Student: What surface does the binder cover? The target is the disease resistance protein RBA1-like, from Brassicaceae.

Target sequence: MTTRVMQHQVFINFRGEEIRYGFLSHLVAAFVLQGIYFFIDKDEQKGKDLTHLFKRIEESQIALAIFSGKYAQSKWCLNELAKMKELAEKNNLKVIPIFYKVKANDVRNQTGEFGRYFWNLARASSGEEIKKWKEALEFVSHKMGLTLCDNRYPM

Starting binder: MTEEEREERRERKRRFLAKVMQALFELIRSIQGGPSEYDEKEMQKLYDKLLKAEEEEDEEEEEQ

Structure prediction before any mutation:
């Protein structure tokens, strides 16, 4: 029997405890059930070296970007997204956006509730960071993705 | 690397993408409990487009 060494895995990019203990827990259970390997950057890795984190993204074949209302409060999430964009442009990573209770247009254009959190963060950020993050959001939100909402956008 | 080995690698990549997309579709249907902004037709369209993009990437690698 020949065993292949390469393991395909999914990198999961998200922010927030609501996502972590709700949607994400169900996603992880489904992945485990289907035998899908994945990596999740835990909250406890805040302040760790981004080089190690980027290596895990480089080792992945698919990345899920889970956009939520408060996603753009996290500089770490936005930096991860920028790295995901770089790899996707080189055809080294397939990025699938999931719009969790947010409109794709709001992510793409940094408007609405999503935009309020993004621009609040951007006010304390460099122009180079802002440009990088905007380009990543625009790039990823143009990918064919999945939208998850309870039939409506009431909240 | 043989042509058979290249075909096996491409097939594994396609199967992995299909497996991930299937899991996502099932999860989203379960959470929403009914029609979503993405109906069955839109989900199939997304799946086909993602598979087509994967096939184009494989062809680029083959040509070097």
């Amino acid at each position: 029997m020949t065993t292949r060494v390469m393991q395909h895995q999914v990198f999961i990019n998200f922010r927030g405890e609501e996502i972590r203990y709700g949607f994400l827990s169900h996603l992880v259970a489904a992945f485990v059930l289907q035998g899908i390997y994945f990596f999740i950057d835990k909250d406890e890795q805040k302040g760790k070296d981004l080089t190690h984190l980027f290596k895990r993204i480089e080792e992945s074949q698919i990345a899920l970007a889970i956009f939520s209302g408060k996603y753009a409060q996290s500089k770490w999430c936005l930096n991860e997204l920028a790295k995901m964009k770089e790899l996707a442009e080189k055809n080294n990573l397939k990025v699938i956006p999931i719009f969790y209770k947010v409109k794709a247009n709001d992510v793409r254009n940094q408007t609405g509730e999503f935009g309020r959190y993004f621009w609040n963060l951007a006010r304390a950020s460099s122009g180079e960071e802002i440009k990088k993050w905007k380009e990543a959001l625009e790039f990823v939100s143009h990918k064919m993705g999945l939208t998850l909402c309870d039939n409506r956008y009431p909240m | 690397m043989t042509e058979e080995e290249r075909e096996e690698r491409r097939e594994r990549k396609r199967r992995f993408l299909a497996k991930v997309m299937q899991a996502l579709f099932e999860l989203i249907r379960s959470i929403q409990g009914g029609p979503s902004e993405y109906d069955e037709k839109e989900m199939q369209k997304l799946y086909d487009k993602l598979l087509k993009a994967e096939e184009e990437e494989d062809e680029e690698e083959e040509e070097q």

Tutor: It covers a largely hydrophobic patch. The binder's first helix runs from target V10 and I62, past the helix bearing F23, H26 and Q34, to L146 and L148. Its second helix lies by M144, K94 and N91. All structures here are models, and the effects on binding are estimates that no experiment has tested.

Student: What does E60→T do, in the second helix?

Tutor: Predicted binding is essentially unchanged. Both glutamate and threonine only graze target N91, so there seems little to lose. The starting design remains the incumbent, the best so far, on which each round builds.

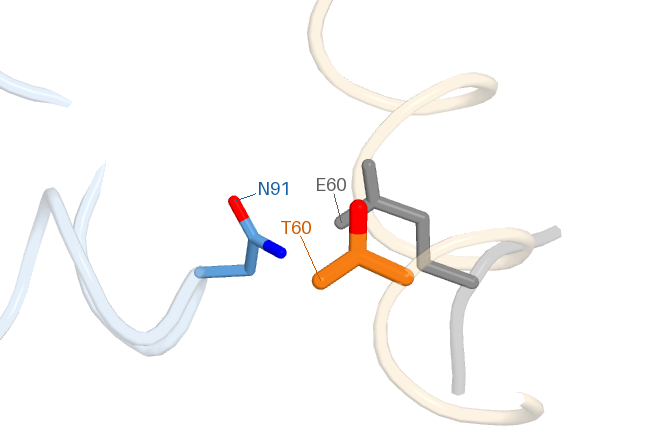
E60→T near target N91, old binder overlaid on the new pose, with the old side chain gray, the new orange and target residues blue. Here and below, any dashes link polar atoms that lie close in one sampled model; the text follows the consensus of the predictions, so the two can differ.

Student: And F16→T + K19→A + E60→D?

Tutor: That is a poorer predicted binder, with no reliable placement on the target. Binder F16 had rested against target H8, Q9, V10, I36, Q61 and I62, while K19 hydrogen-bonded to the backbone of Q34. Shortening both plausibly weakens that end of the first helix, but the edits can't be judged separately.

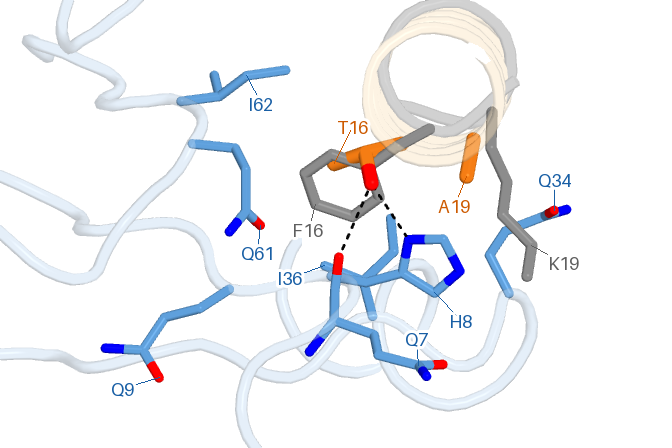
F16→T and K19→A with target H8, Q34, I36 and I62.

Student: How about E37→R + L46→N + E57→K, all in the second helix?

Tutor: It ranks about level, and the incumbent stays. Binder L46 had touched target M144 and L146, and E57 had touched N91; none of the new side chains holds a steady contact. The pose shifts, and binder E26 gains a hydrogen bond to target Q34, which may offset the losses.

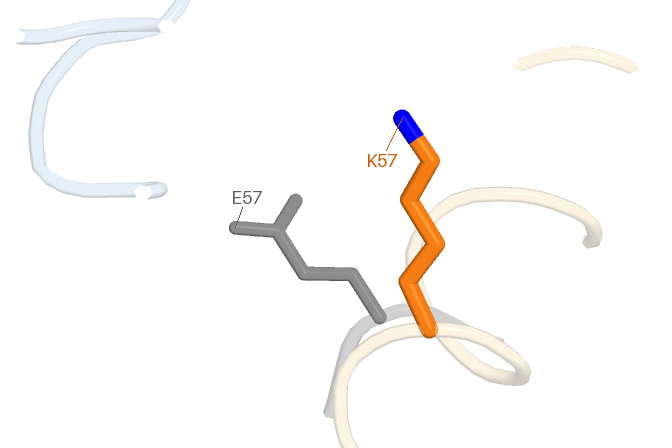
E57→K, with the old binder overlaid on the new pose and no target residue close enough to draw.

Student: What comes of F16→L + L24→R + E57→M?

Tutor: It underperforms in silico, and its pose is uncertain. Binder L24 had sat against target L64 and L146, an oily setting that should suit a charged arginine badly. The ring at 16 goes too, so neither edit can take sole blame.

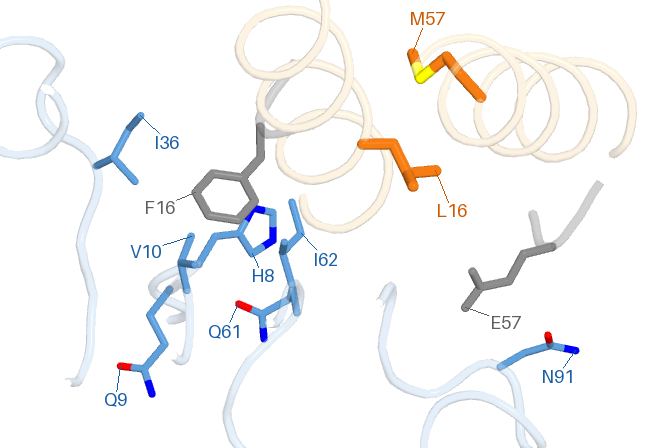
F16→L and E57→M overlaid on the earlier pose, with target V10, I62 and N91.

Student: Take Q32→F, far along the first helix.

Tutor: It is predicted to bind much better and becomes the incumbent. Glutamine only brushed target L148 and C149, whereas phenylalanine settles against L148 and Y153, probably burying more nonpolar surface. Binder S30 and I31 also reach target H26. These gains apparently outweigh losses farther back, including the hydrogen bond from binder K19.

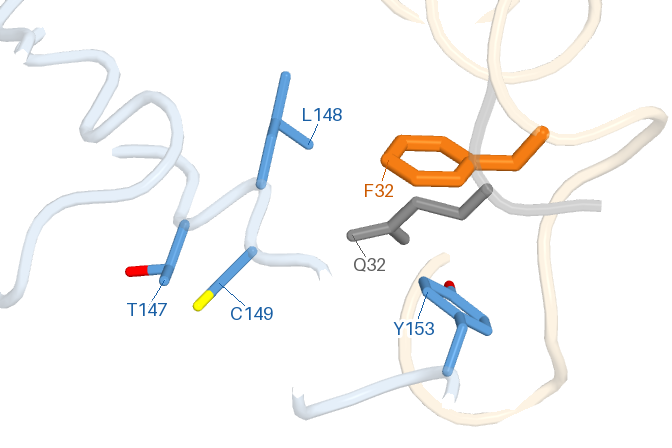
Q32→F with target L148, C149 and Y153.

Student: What about L50→Q in the second helix?

Tutor: That is computed to be strongly unfavorable. Leucine lay against target K94 and I96, which glutamine merely skims. A polar amide is likely a poor partner for isoleucine and the hydrocarbon stem of lysine.

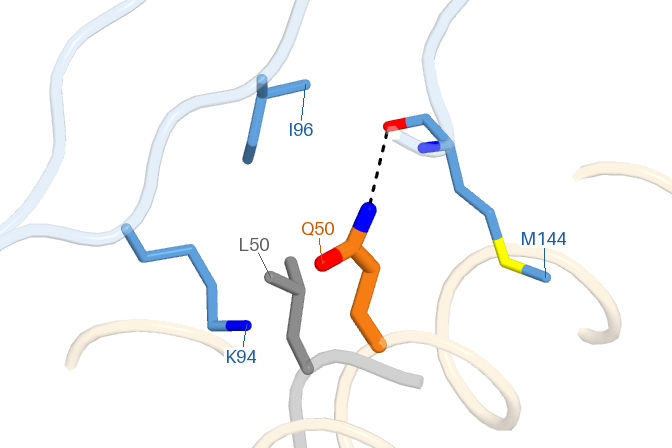
L50→Q with target K94, I96 and M144.

Student: And F16→I + V20→T + I31→A?

Tutor: It ranks far lower, without a dependable pose. Binder F16 and V20 had both met target I62, and I31 had met F23 and H26. Each edit reduces hydrophobic bulk or adds polarity along the first helix's binding face, so the damage may be shared.

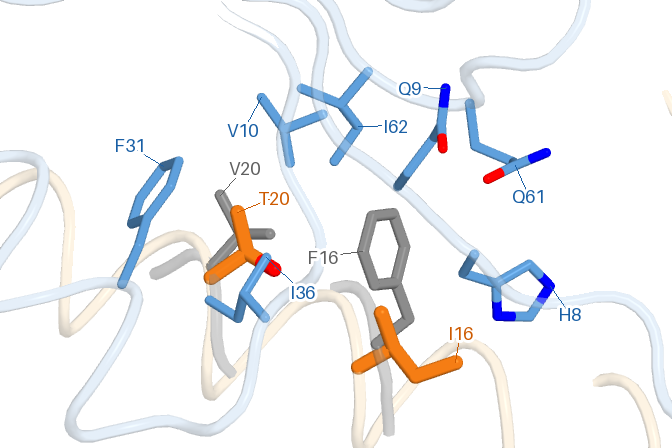
F16→I and V20→T overlaid on the earlier pose, with target V10, F31 and I62.

Student: How does K13→R + F16→A + E60→Q fare?

Tutor: It is predicted to bind worse. Arginine gains hydrogen bonds to target N91, while position 60 loses the one it makes there in the incumbent. Alanine keeps target H8, with a backbone hydrogen bond, and I62, but gives up Q9, V10 and Q61. I suspect the missing ring, though this round doesn't isolate it.

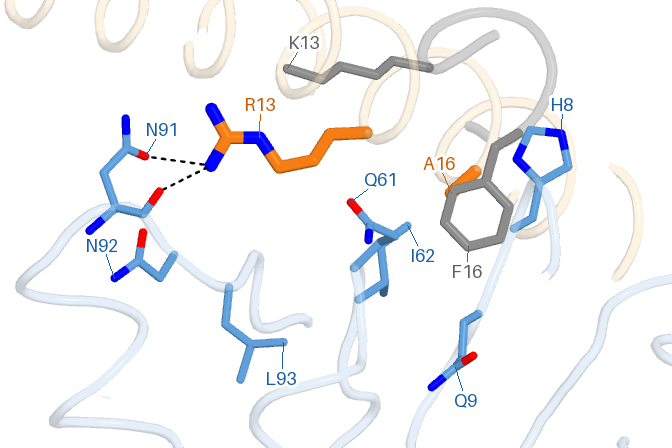
F16→A and K13→R with target H8, I62 and N91.

Student: What happens with K45→S in the second helix?

Tutor: The result is a poorer predicted binder. Lysine lay along target M144, and serine makes no lasting contact, presumably being too short. The hydrogen bond from binder D39 to target Y153 also disappears.

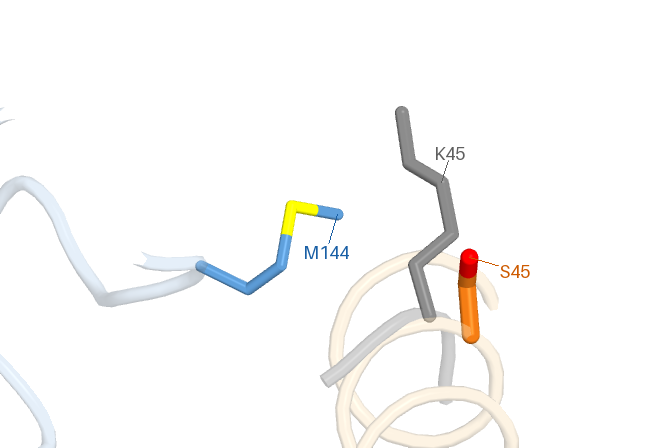
K45→S with target M144.

Student: And F16→Q on its own?

Tutor: It ranks much lower. Glutamine hydrogen-bonds to the backbone of target Q9 and still touches Q61 and I62, but loses H8 and V10. With the position isolated, we can infer that a polar bond doesn't replace the ring's broad coverage. That fits the earlier variants lacking F16, even those with leucine or isoleucine.

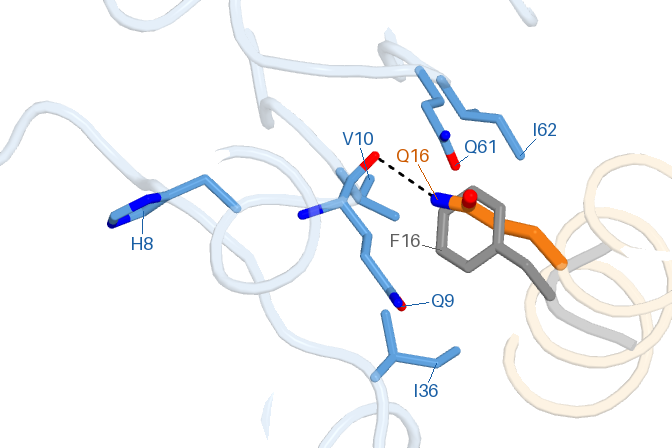
F16→Q with target H8, Q9, V10, Q61 and I62.

Student: Does I31→L change anything?

Tutor: It outperforms the incumbent in silico and replaces it. Both isomers touch target F23 and H26, so the immediate partners don't explain the gain. Leucine generally suits a helix better, and elsewhere the backbone of binder G34 gains a hydrogen bond to target R152 while Y38 meets P154. Either could contribute.

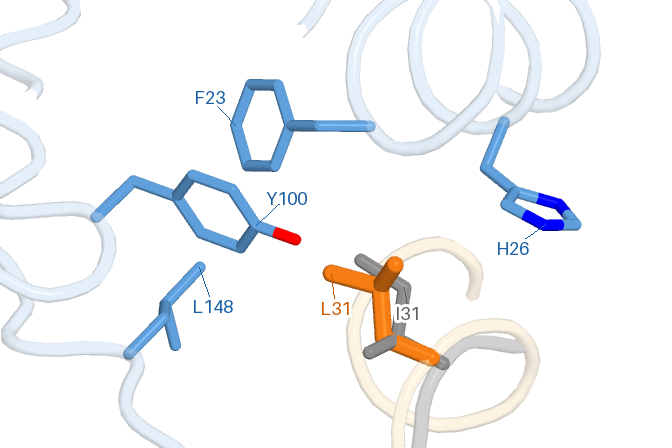
I31→L with target F23, H26, Y100 and L148.

Student: What about L17→E in the first helix?

Tutor: It is a far poorer predicted binder. Leucine only grazed target I62, while glutamate presses against I62 and K94, with no salt bridge evident. Partly burying a charge beside isoleucine may be costly. Farther along the helix, binder Q22, A23 and E26 lose their contacts with target Q34, A30 and L33, respectively.

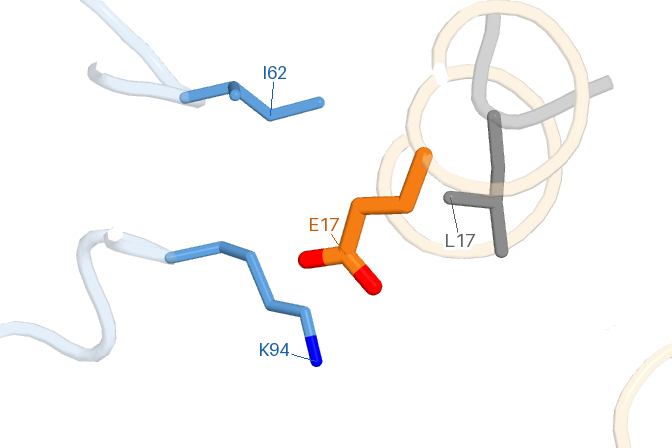
L17→E with target I62 and K94.

Student: And L46→P in the second helix?

Tutor: That is computed to be highly unfavorable. Leucine nestled among target I96, M144 and L146; proline keeps no steady contact, and the pose shifts. Since the variant with asparagine here also lost contact yet held its rank, proline's tendency to disrupt helices may be the larger problem.

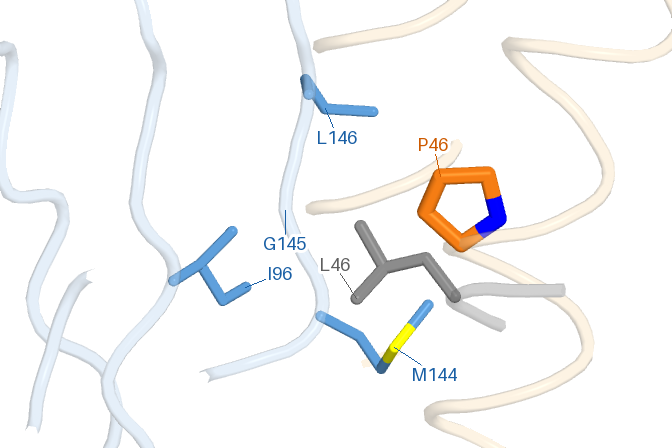
L46→P with target I96, M144 and L146.

Student: What does S30→A do in the first helix?

Tutor: It makes no clear difference to predicted binding. Either small side chain rests against target H26, so the hydroxyl appears dispensable. The incumbent keeps its serine.

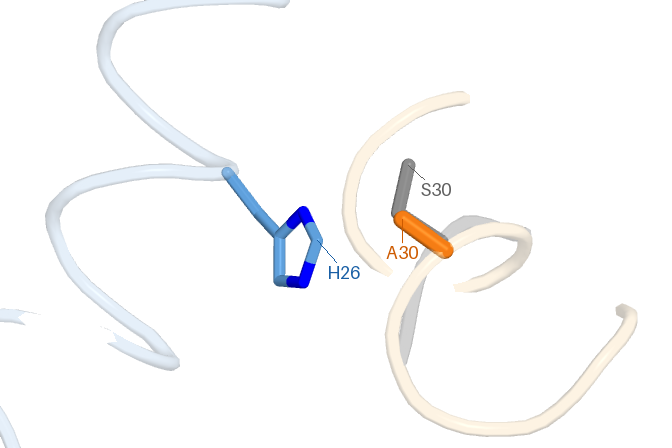
S30→A with target H26.

Student: How about V20→F + E26→L + E57→D?

Tutor: This is a better predicted binder, and all three edits carry forward. Valine reached only target I62, but phenylalanine spreads across V10, F31, I62, L64 and I96. Position 26 trades target L33 for A30 and Q34, and aspartate preserves the incumbent's salt bridge to K94. Filling that hydrophobic hollow with a ring is an attractive explanation, but no variant separates it from the other edits.

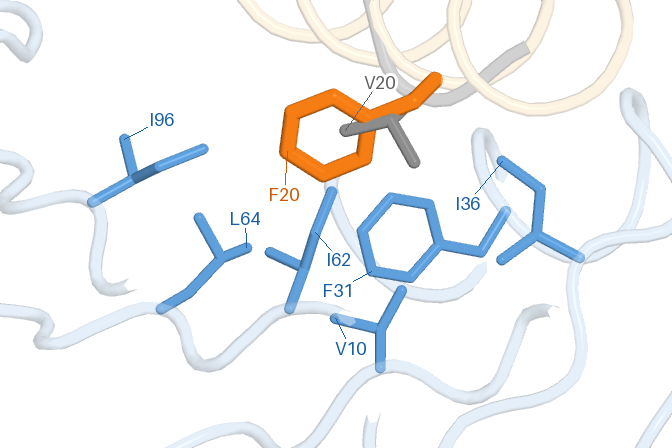
V20→F with target V10, F31, I62, L64 and I96.

Student: Suppose we take K19→R.

Tutor: It ranks about the same, so lysine stays. Both long side chains lie against target Q34 and I36. Arginine adds a hydrogen bond to the backbone of Q34, with no evident benefit.

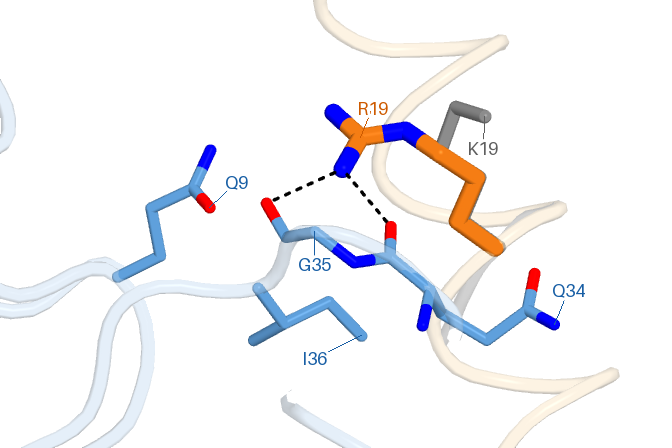
K19→R with target Q34 and I36.

Student: And K19→V?

Tutor: Valine is predicted to bind far worse, and the binder no longer has a well-defined pose. A short, branched side chain may fail to span target Q34 and I36 as lysine and arginine do, and valine is less comfortable in a helix. A need for length also fits the earlier variant with alanine here, although charge could matter too.

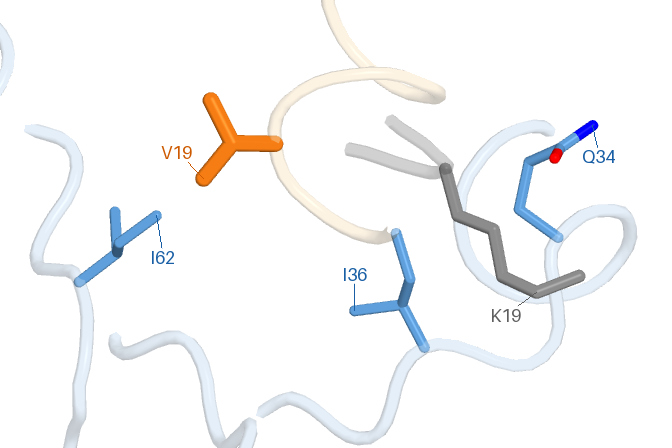
K19→V overlaid on the earlier pose, with target Q34, I36 and I62.

Student: What comes of K49→Y in the second helix?

Tutor: Predicted binding holds roughly steady, and the incumbent stands. Tyrosine leans on target M144 as lysine did, suggesting that either a ring or a long chain can serve. Elsewhere, binder D39 gains target R152, while L24 loses L146 and K45 loses M144.

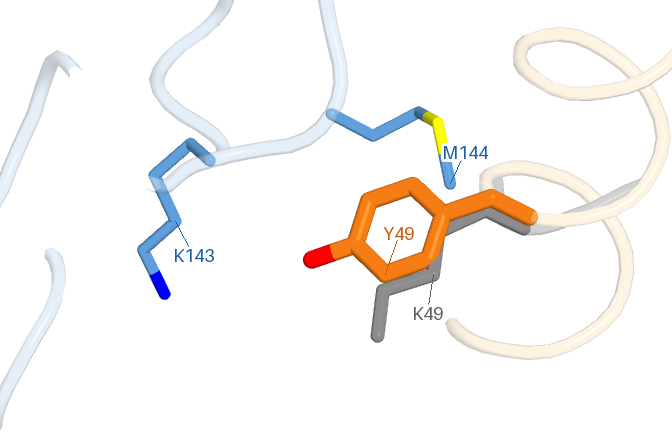
K49→Y with target K143 and M144.

Student: And L46→W?

Tutor: It underperforms badly in silico. Tryptophan keeps target I96 and M144 and even hydrogen-bonds to the M144 backbone. However, its binder neighbors lose their hold: M43 on L146, K45 on M144, and L50 on I96. The bulky ring probably crowds them off the surface.

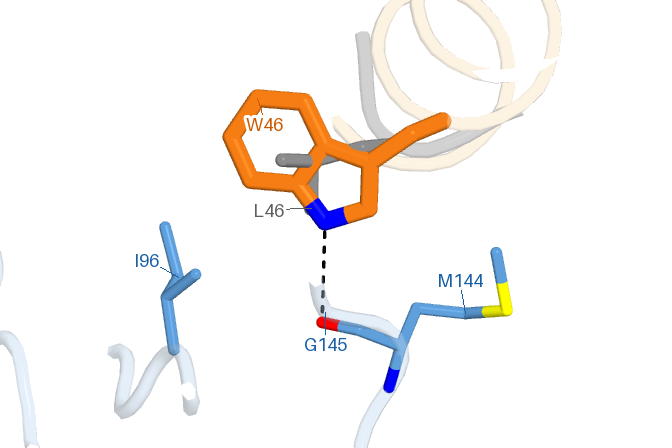
L46→W with target I96, M144 and G145.

Student: Which design comes out best overall?

Tutor: The one carrying V20→F + E26→L + I31→L + Q32→F + E57→D. It is predicted to bind far better than the start, and its modeled interface is confident.

Final binder: MTEEEREERRERKRRFLAKFMQALFLLIRSLFGGPSEYDEKEMQKLYDKLLKAEEEDDEEEEEQ

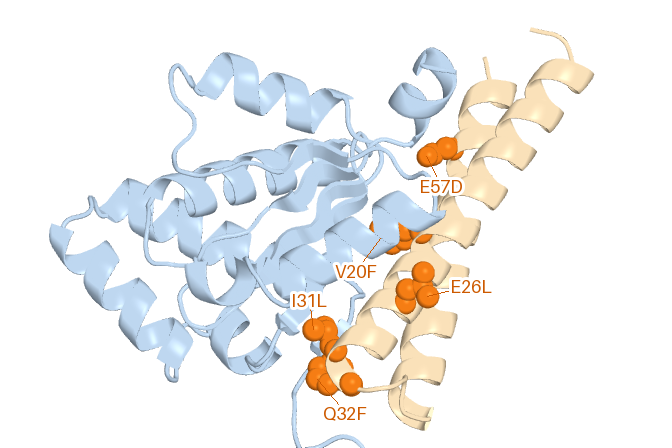
The final complex, with the target pale blue, the binder pale orange and side chains that differ from the start as orange spheres.

Student: So what does this target want from a binder?

Tutor: The predictions favor a hydrophobic stripe along the first helix, with rings at both ends: binder F16 over target H8, V10 and I62, and F32 against L148. Between them, leucine is preferred at 31, beside target F23, and L24, L27 and I28 continue the stripe. F20 in the hollow by target F31 and L64 is supported only together with L26 and D57. Position 19 favors a long lysine or arginine across target Q34 and I36, while 30 accepts serine or alanine.

On the second helix, the models favor leucines at 46 and 50 against target I96, and K45 along M144. Positions 49 and 60 allow some variety, and D57 keeps a salt bridge to target K94.

They argue against removing the ring at 16, putting glutamate at 17 or glutamine at 50, shortening 19 or 45, and placing proline or tryptophan at 46. An added hydrogen bond is not expected to make up for lost hydrophobic fit.